# Redesigning a Minibinder Against a Bacterial GidA Domain

## The Target Surface and the Starting Interface

The surface covered by the binder is a mostly helical patch of the bacterial tRNA uridine 5-carboxymethylaminomethyl modification enzyme GidA, with a greasy center and lysines around its edge. The protein helps modify tRNA, and the chain used here may be only one domain of it. The binder is a minibinder of 90 residues. Its structures and its changes in binding are all outputs of a computational model; none of them has been observed in an experiment.

Target sequence: MVENQIKYEGYIKRQLEEIEKYRRNEDTALPSDMDYDSIKALSSEVIQKLSDHRPETIGQASRLQGVTPASISILLVYLKTYKR

Starting binder sequence: SEALAQRFVDEVEAKFGELSDQTKNDLRGFVVALLDALESARENNEDTDINLLLFFEADGVENVIEFDVTIEPGQTKEEVIDQFIASVRQ

Modelled complex:
């Protein structure tokens, strides 16, 4: 068994999991009336995917093909200023 | 602006490595979103706290930057983006 290598990789994985907990957005709700067409920071492909699928949460959105991780961060910024 | 978005992209690339064209476009979009948040803060005369993770790939490796920045109505666009660049440099 590669003890030091496996322990070090386990430590790194745990640190990444803790970071993911701080960005825990999987259950963050997406407003059902969100106007994705107005979010010009998103690509046309991402806008179409979000508009077509109408995911209920950030987690569901993140699993759509073509929705990049950076696109999720963009969406989260707009959610900070979303009214209602 | 386009120049501010380019500065942000350049700083990310300088710190983390080569970015694909798609990643650069996504990061430019992120800057646009931050500037839109500034406009919203101005319209509402309220601070906006941006606490989130930005994920991107550089040189084939996934990276993450954590942002914990407050956007205030009185800031210039340049001041806002400089705060995020400072986080990239850490």
């Amino acid at each position: 068994m590669v003890e030091n290598q496996i322990k070090y990789e386990g430590y790194i994985k745990r640190q990444l999991e803790e970071i993911e907990k701080y960005r825990r957005n999987e259950d963050t709700a997406l407003p059902s009336d969100m106007d994705y067409d107005s979010i010009k920071a998103l690509s046309s492909e991402v806008i179409q995917k979000l508009s077509d699928h109408r995911p209920e949460t950030i987690g569901q959105a993140s699993r759509l093909q073509g929705v990049t991780p950076a696109s999720i961060s963009i969406l989260l910024v707009y959610l900070k200023t979303y009214k209602r | 602006s386009e120049a501010l978005a380019q500065r942000f992209v350049d700083e990310v690339e300088a710190k983390f490595g080569e970015l694909s064209d798609q990643t650069k476009n996504d990061l430019r979009g992120f800057v646009v979103a931050l500037l839109d948040a500034l406009e919203s803060a101005r319209e509402n005369n309220e601070d906006t706290d941006i606490n989130l993770l930005l994920f991107f790939e550089a040189d084939g490796v996934e990276n993450v930057i954590e942002f914990d920045v407050t956007i205030e109505p009185g800031q210039t666009k340049e001041e806002v983006i400089d705060q995020f660049i400072a986080s990239v440099r850490q």

On the target, Ile74, Leu76 and Val77 supply the apolar center, joined by Pro69, Ala70 and the ring of Tyr78. Ser71, Ser73, Thr68 and Thr81 add small polar groups, while Lys21, Lys80 and Lys83 bring positive charge to the rim.

The binder meets this patch with its second helix and first strand. On the helix, binder Phe30 packs against target Ser73, Ile74 and Val77, with Leu34 also on Val77, Ala33 on Val77 and Tyr78, and Val32 on Ala41. Binder Asp26 and Asp36 hydrogen-bond to target Thr68 and Tyr78, and Ser40 rests against Thr81. On the strand, the backbones of Asp49 and Leu53 hydrogen-bond to target Lys80 and Ser73, while Leu54 and Phe55 pack on Ala70 and Pro69. This starting design is the first template; a mutation enters the template only when its trial ranks better.

## The Strand Edge and the Middle of the Helix

Trial 1 makes Asp49Ser at the start of the binder's first strand, and the variant ranks level with the template, which stays unchanged. Asp49 hydrogen-bonds through its backbone to target Lys80; Ser49 makes only slight contact with that lysine. Since the bond disappears at no predicted cost, it probably contributes little to the modelled binding.

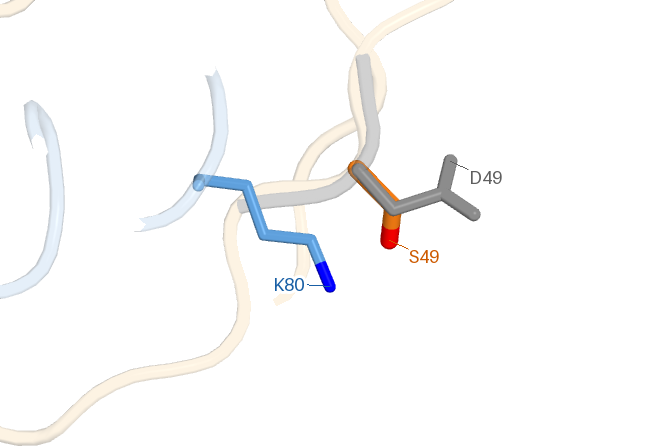
Close-up of Asp49Ser, with the old side chain in gray, the new one in orange and target Lys80 in blue. The close-ups each come from a single predicted structure, whose polar contacts are dashed; some don't hold up in repeat predictions, and the text doesn't count them.

Trial 2 turns to the second helix with Leu34Glu, which ranks far worse than the template and is not kept. Leu34 packs on target Val77 in the template. With glutamate there, the model finds no placement it can trust, so the new contacts cannot be read. A likely reason is that a negatively charged side chain is a poor partner for the apolar Val77.

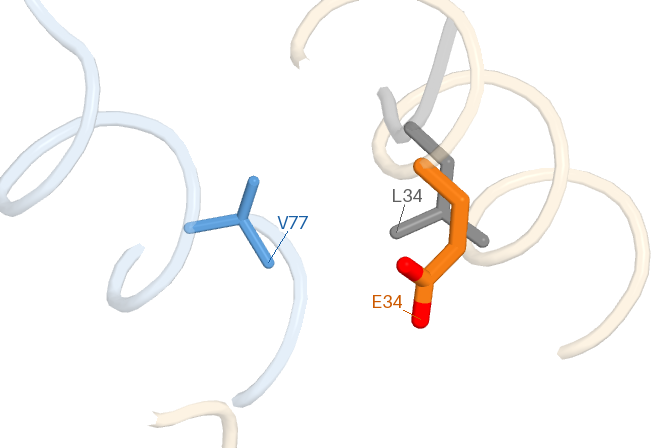
Close-up of Leu34Glu beside target Val77.

Trial 3 tests Val32Thr, two residues earlier on the same helix, and predicted binding is essentially unchanged; the template keeps valine. Both side chains pack on target Ala41. Valine and threonine are close in size and shape, which may be why the exchange of a methyl for a hydroxyl passes almost unnoticed.

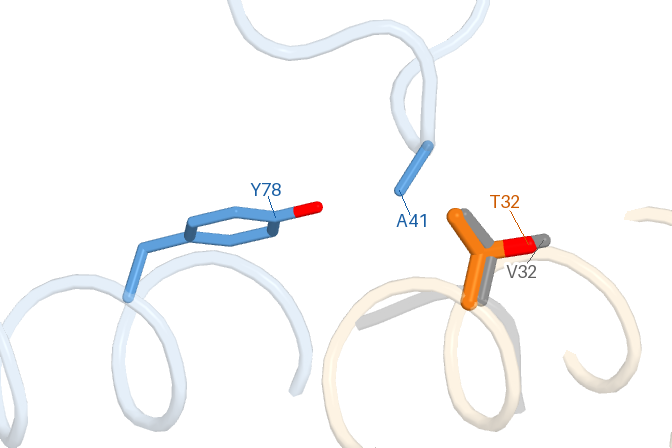
Close-up of Val32Thr, with target Ala41 and Tyr78.

Trial 4 returns to position 34 with Leu34Phe, a poorer predicted binder than the template, so leucine remains. Phe34 still packs on target Val77, and binder Leu53 gains a contact with target Lys21. However, neighboring Phe30 loses its own contact with Val77. The larger aromatic ring may compete with Phe30 for the same small patch, so being apolar is not enough at this position; size appears to matter too.

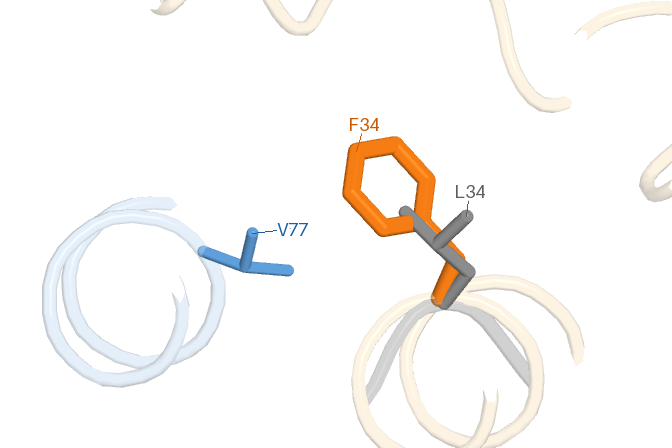
Close-up of Leu34Phe beside target Val77.

## Along the First Strand and Its Charged Rim

Trial 5 places Leu52Phe in the first strand and ranks worse than the template, which is retained. Leu52 only grazes target Ser73, Leu76 and Val77, whereas Phe52 packs on all three. Binder Asn51 also gains a hydrogen bond to Lys80, and Leu53 a contact with Lys21. Against these gains, Phe30 loses its packing on target Ile74. The bulk of the new ring may disturb the helix's better-placed aromatic, though the contact list alone would not have foretold the result.

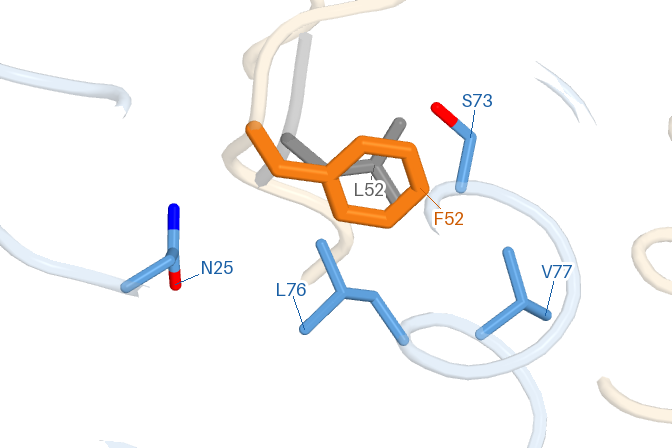
Close-up of Leu52Phe, with target Asn25, Ser73, Leu76 and Val77.

Trial 6 combines Thr48Ile/Val61Arg/Asn63Arg, and the trio is predicted to stabilize the complex; all three mutations are carried into the template. Thr48, at the beginning of the first strand, lightly touches target Lys80 and Thr81, while Ile48 packs firmly on Thr81. Positions 61 and 63 lie on the second strand and have no steady target contact before or after. The larger apolar side chain at 48 offers a plausible reason for the gain, but the trio was not separated, so the arginines may also have a share.

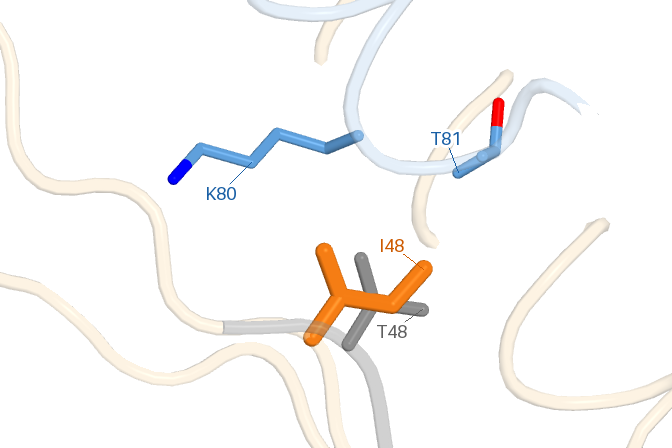
Close-up of Thr48Ile, with target Lys80 and Thr81.

Trial 7 introduces Asn51Asp into the new template, and the ranking stays about the same; asparagine is kept. Asn51 barely reaches target Lys21, whereas Asp51 forms a salt bridge with it. The opposite charges suit each other, yet the model awards no clear benefit. The cost of drawing both charged groups away from water may cancel what the new pair supplies.

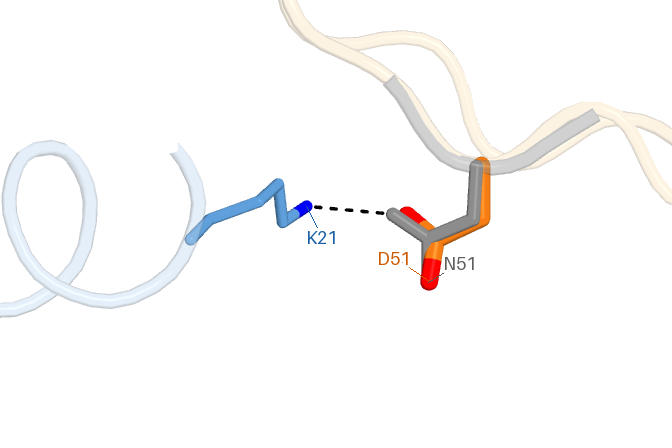
Close-up of Asn51Asp beside target Lys21.

## From the Helix Face to the End of the Strand

Trial 8 applies Val32Ala/Ala33Arg/Glu66Ser and ranks far worse, leaving the template as it was. Before the change, Val32 packs on target Ala41, Ala33 sits against Val77 and Tyr78, and Glu66 on the second strand forms a salt bridge with Lys21. The variant has no dependable modelled pose, so the fate of these contacts is unknown. One possible reason is that a long, charged arginine is hard to fit where small Ala33 faces Val77, but the result belongs to the three mutations together.

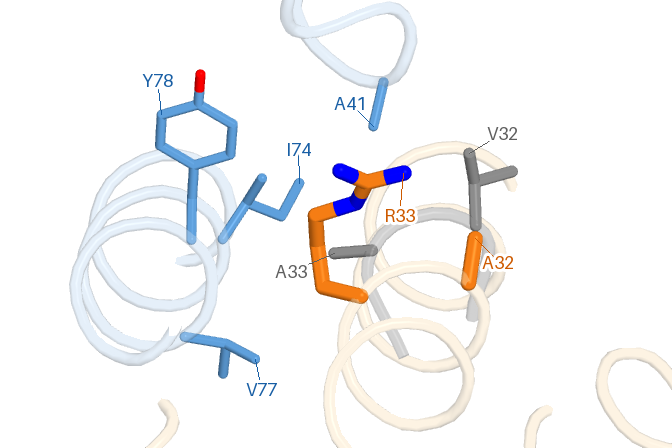
Close-up of Ala33Arg and Val32Ala, with target Ala41, Ile74, Val77 and Tyr78.

Trial 9 makes Phe55Thr near the end of the first strand, and the variant is a better predicted binder; threonine joins the template. Phe55 packs on target Pro69. Thr55 keeps that contact despite its smaller size, and its backbone now hydrogen-bonds with the backbone of target Ala70. The smaller side chain may let the two chains come closer here, with the extra bond making up for the lost aromatic surface.

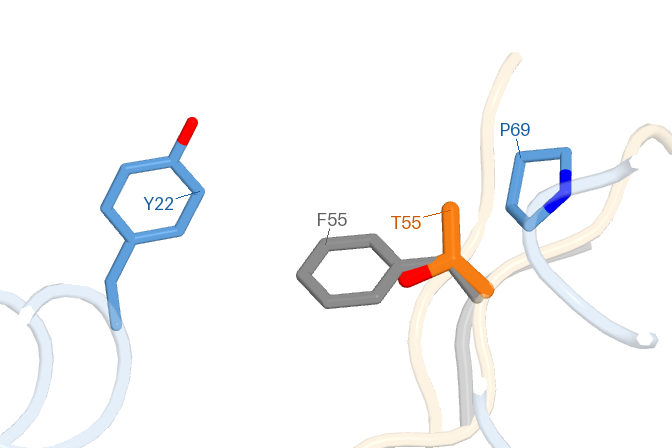
Close-up of Phe55Thr, with target Tyr22 and Pro69.

Trial 10 changes a neighbor on the same strand, Leu53Pro, and again ranks better than the template, so proline is carried forward. The residue's backbone hydrogen bond to target Ser73 is present both before and after. The visible difference is next door: binder Leu52, previously a marginal contact, now packs on target Leu76 and Val77. Proline's restricted backbone may help hold the strand in a shape that presents Leu52 to this apolar surface.

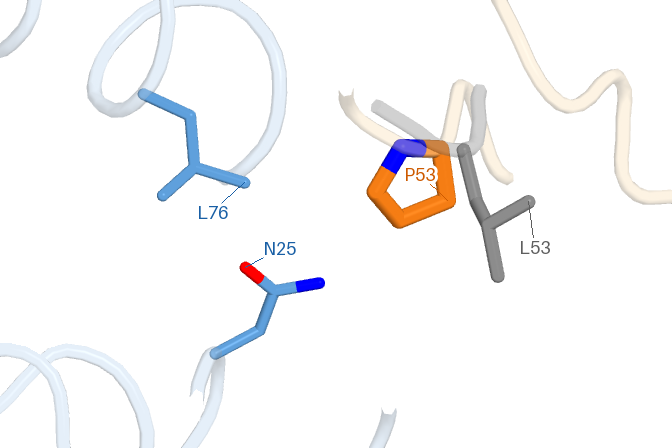
Close-up of Leu53Pro, with target Asn25 and Leu76.

## The Helix Over Ile74 and Val77

Trial 11 tests Gly29Tyr/Phe30Met/Leu34Met on the second helix, and the combination is predicted to destabilize the complex strongly; the template does not change. Tyr29 packs on target Ala41, which Gly29 hardly touched, and Met30 keeps Phe30's contacts with Ser73, Ile74 and Val77. Met34, however, only brushes Val77, where Leu34 had packed. Farther away, the hydrogen bonds from Asp26 to Thr68, from Asn44 to Lys83 and between the backbones of Thr55 and Ala70 are gone, while Glu46 gains a salt bridge with Lys83. The added bulk at position 29 may shift the helix, but no single mutation can be blamed.

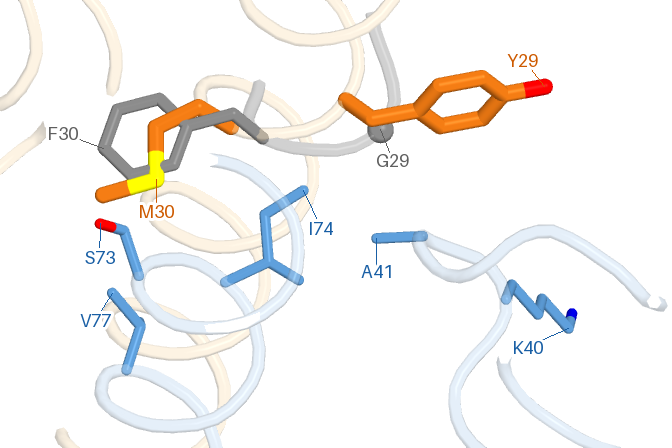
Close-up of Phe30Met and Gly29Tyr, with target Lys40, Ala41, Ser73, Ile74 and Val77.

Trial 12 combines Asp26Leu/Phe30His/Leu54Tyr, another far poorer predicted binder that leaves the template in place. Leu26 still packs on target Ala70 but gives up Asp26's hydrogen bond to Thr68. His30 keeps only Ser73 and loses Ile74 and Val77, while Tyr54 holds Ala70 and adds Ser73. Contacts made by Val32, Leu52 and the Thr55 backbone with Ala41, Val77 and Ala70 vanish as well. Histidine is more polar than phenylalanine, which could weaken its hold on the apolar pair, though the three effects remain entangled.

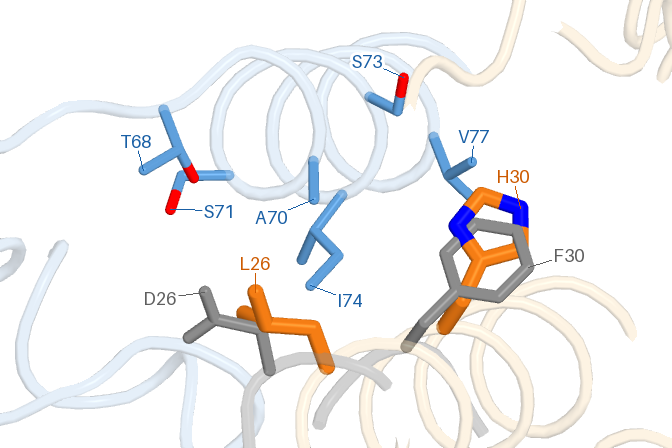
Close-up of Asp26Leu and Phe30His, with target Thr68, Ala70, Ser71, Ser73, Ile74 and Val77.

Trial 13 examines position 34 alone once more, this time with Leu34Arg, and ranks far worse; leucine stays. Arg34 gains a hydrogen bond to target Ser73 but loses the packing on Val77. Phe30 simultaneously loses all its contacts with Ser73, Ile74 and Val77. One polar bond seems a poor exchange for so much apolar contact, especially with a charged group placed at the greasy center.

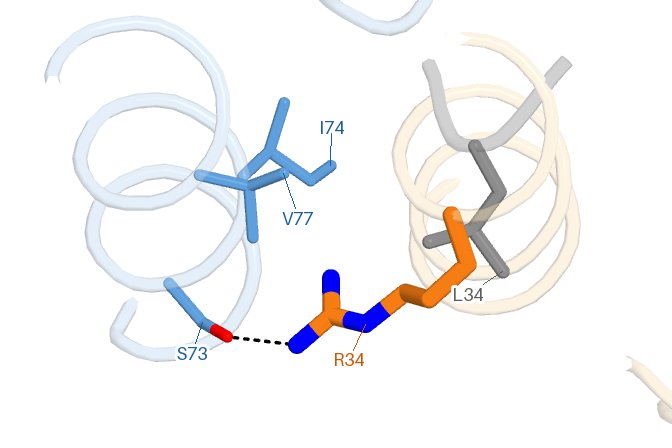
Close-up of Leu34Arg, with target Ser73, Ile74 and Val77.

## Side-Chain Shape at the Center

Trial 14 makes the conservative change Leu52Ile on the first strand, and it ranks on a par with the template, which keeps leucine. Leu52 packs on target Leu76 and Val77; Ile52 retains only Leu76. The two side chains have the same number of carbons and similar apolar character, which may explain why the lost contact carries no clear predicted penalty.

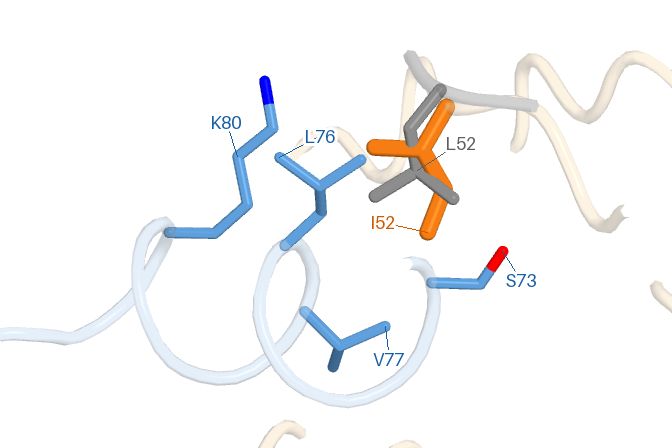
Close-up of Leu52Ile, with target Ser73, Leu76, Val77 and Lys80.

Trial 15 joins Ala33Glu/Glu46Asp/Leu52Val, and the variant ranks far worse, so none of the three is adopted. Glu33 reaches more of the target than Ala33 did, packing on Ala41 and Ile74 as well as Val77 and Tyr78. Val52 keeps Leu76 but not Val77, and position 46, in a loop, has no steady contact either way. Binder Ile50 gains Val77 and Pro53 gains Leu76. Yet Asp36 loses both its hydrogen bond and its packing on Tyr78, and Phe30 loses Ile74. The new negative charge at 33 may repel nearby Asp36, but the combination does not isolate that effect.

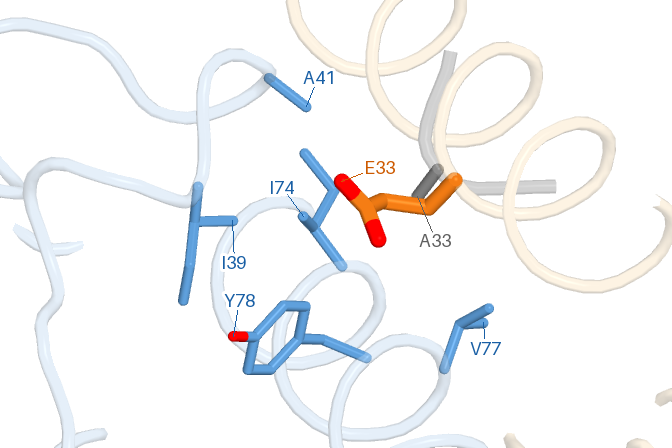
Close-up of Ala33Glu, with target Ile39, Ala41, Ile74, Val77 and Tyr78.

Trial 16 isolates the helix's aromatic residue with Phe30Gly, a poorer predicted binder than the template, which retains phenylalanine. Phe30 packs on target Ser73, Ile74 and Val77; Gly30 is left with a faint touch on Ile74. The hydrogen bond between binder Asn44 and target Lys83 is also lost. With no side chain to cover the apolar patch, glycine probably gives up much of what this position offers.

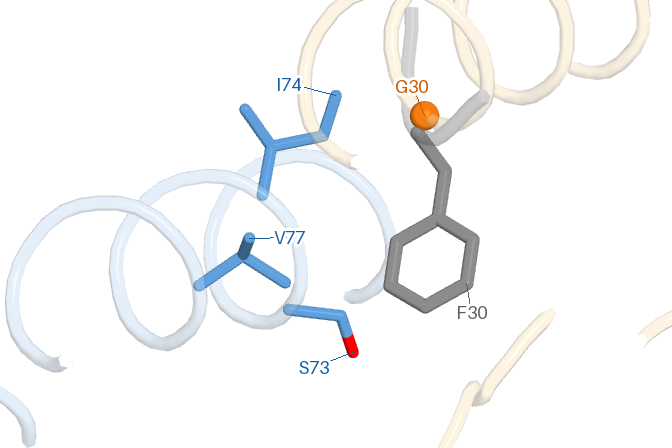
Close-up of Phe30Gly, with target Ser73, Ile74 and Val77.

## Across the Helix and Strand Together

Trial 17 brings in Gln22His/Ala37Asp/Ile50Val, and this set is predicted to destabilize the complex by a large margin; the template stands. All three original residues are light contacts: Gln22 near target Thr68, Ala37 near Val77 and Thr81, and Ile50 near Val77 and Lys80. The model gives no reliable pose for the variant, so its contacts do not explain the drop. Aspartate's charge close to Val77 is one possible cause, but the mutations were not tested separately.

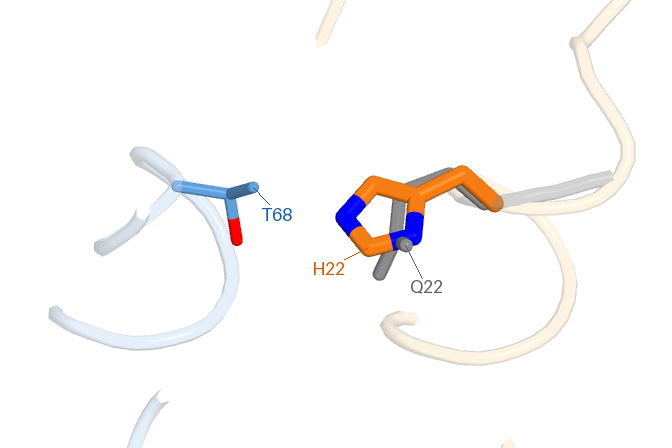
Close-up of Gln22His near target Thr68, with the variant laid onto the earlier design's pose.

Trial 18 combines Ala33Asn/Asn51Pro/Leu54Tyr and ranks far worse than the template, which again stays unchanged. In the template, Ala33 packs on target Val77 and Tyr78, Asn51 skims Lys21 and Lys80, and Leu54 packs on Ala70. Once more no trustworthy pose emerges, so what replaces these contacts is unknown. Asparagine's polar side chain may suit the apolar side of this site less well than alanine, but either of the other changes could be responsible.

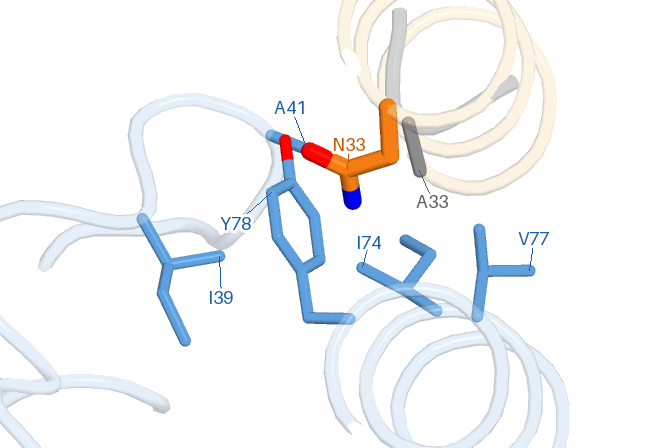
Close-up of Ala33Asn, with target Ile39, Ala41, Ile74, Val77 and Tyr78, and the variant laid onto the earlier design's pose.

## The Final Interface

The best design overall is the template left by trial 10. It carries Thr48Ile/Leu53Pro/Phe55Thr/Val61Arg/Asn63Arg and ranks far better than the starting design in the predictions. The model is confident of its interface, in which the helix keeps its original contacts and the strand gains new ones through Ile48, Leu52 and Thr55.

Final binder sequence: SEALAQRFVDEVEAKFGELSDQTKNDLRGFVVALLDALESARENNEDIDINLPLTFEADGRERVIEFDVTIEPGQTKEEVIDQFIASVRQ

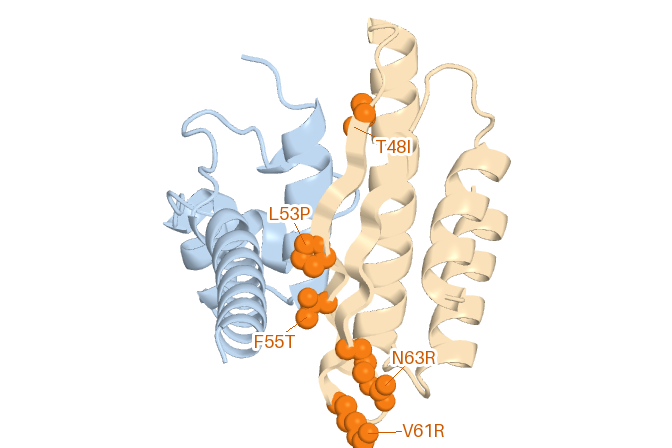
The whole final complex, with the target in pale blue, the binder in pale orange and the side chains that differ from the start as orange spheres.

## What This Target Wants From a Binder

The predictions favor an apolar helix face over target Ile74 and Val77. Position 34 gives the clearest lesson: leucine outranks phenylalanine, and either charge is far worse. Phenylalanine is favored over glycine at position 30, while methionine and histidine were tried there only within failing combinations. Position 33 holds a small alanine, and arginine, glutamate and asparagine all appear in far poorer predicted binders, though never alone. Position 32 accepts valine or threonine against Ala41.

On the strand, the predictions favor proline over leucine at 53 and threonine over phenylalanine at 55, beside Ser73 and Ala70. Position 52 suits leucine or isoleucine, but phenylalanine is too much. Isoleucine at 48 fits well against Thr81, though its credit is shared with the arginines at 61 and 63. Leucine at 54 is the safer choice, since tyrosine was seen only in combinations that ranked far worse.

Around the edge, Asp26, Asp36 and Asn44 offer polar partners for Thr68, Tyr78 and Lys83. They are sensible to keep, although no trial isolates their value. Positions 49 and 51 tolerate the single polar changes tried, and a new salt bridge to Lys21 brings no clear predicted gain. What the predictions advise against is charge at position 34 or oversized side chains at 34 and 52, even when the new residue finds contacts of its own: several variants gain a contact locally while Phe30 loses its hold on the center.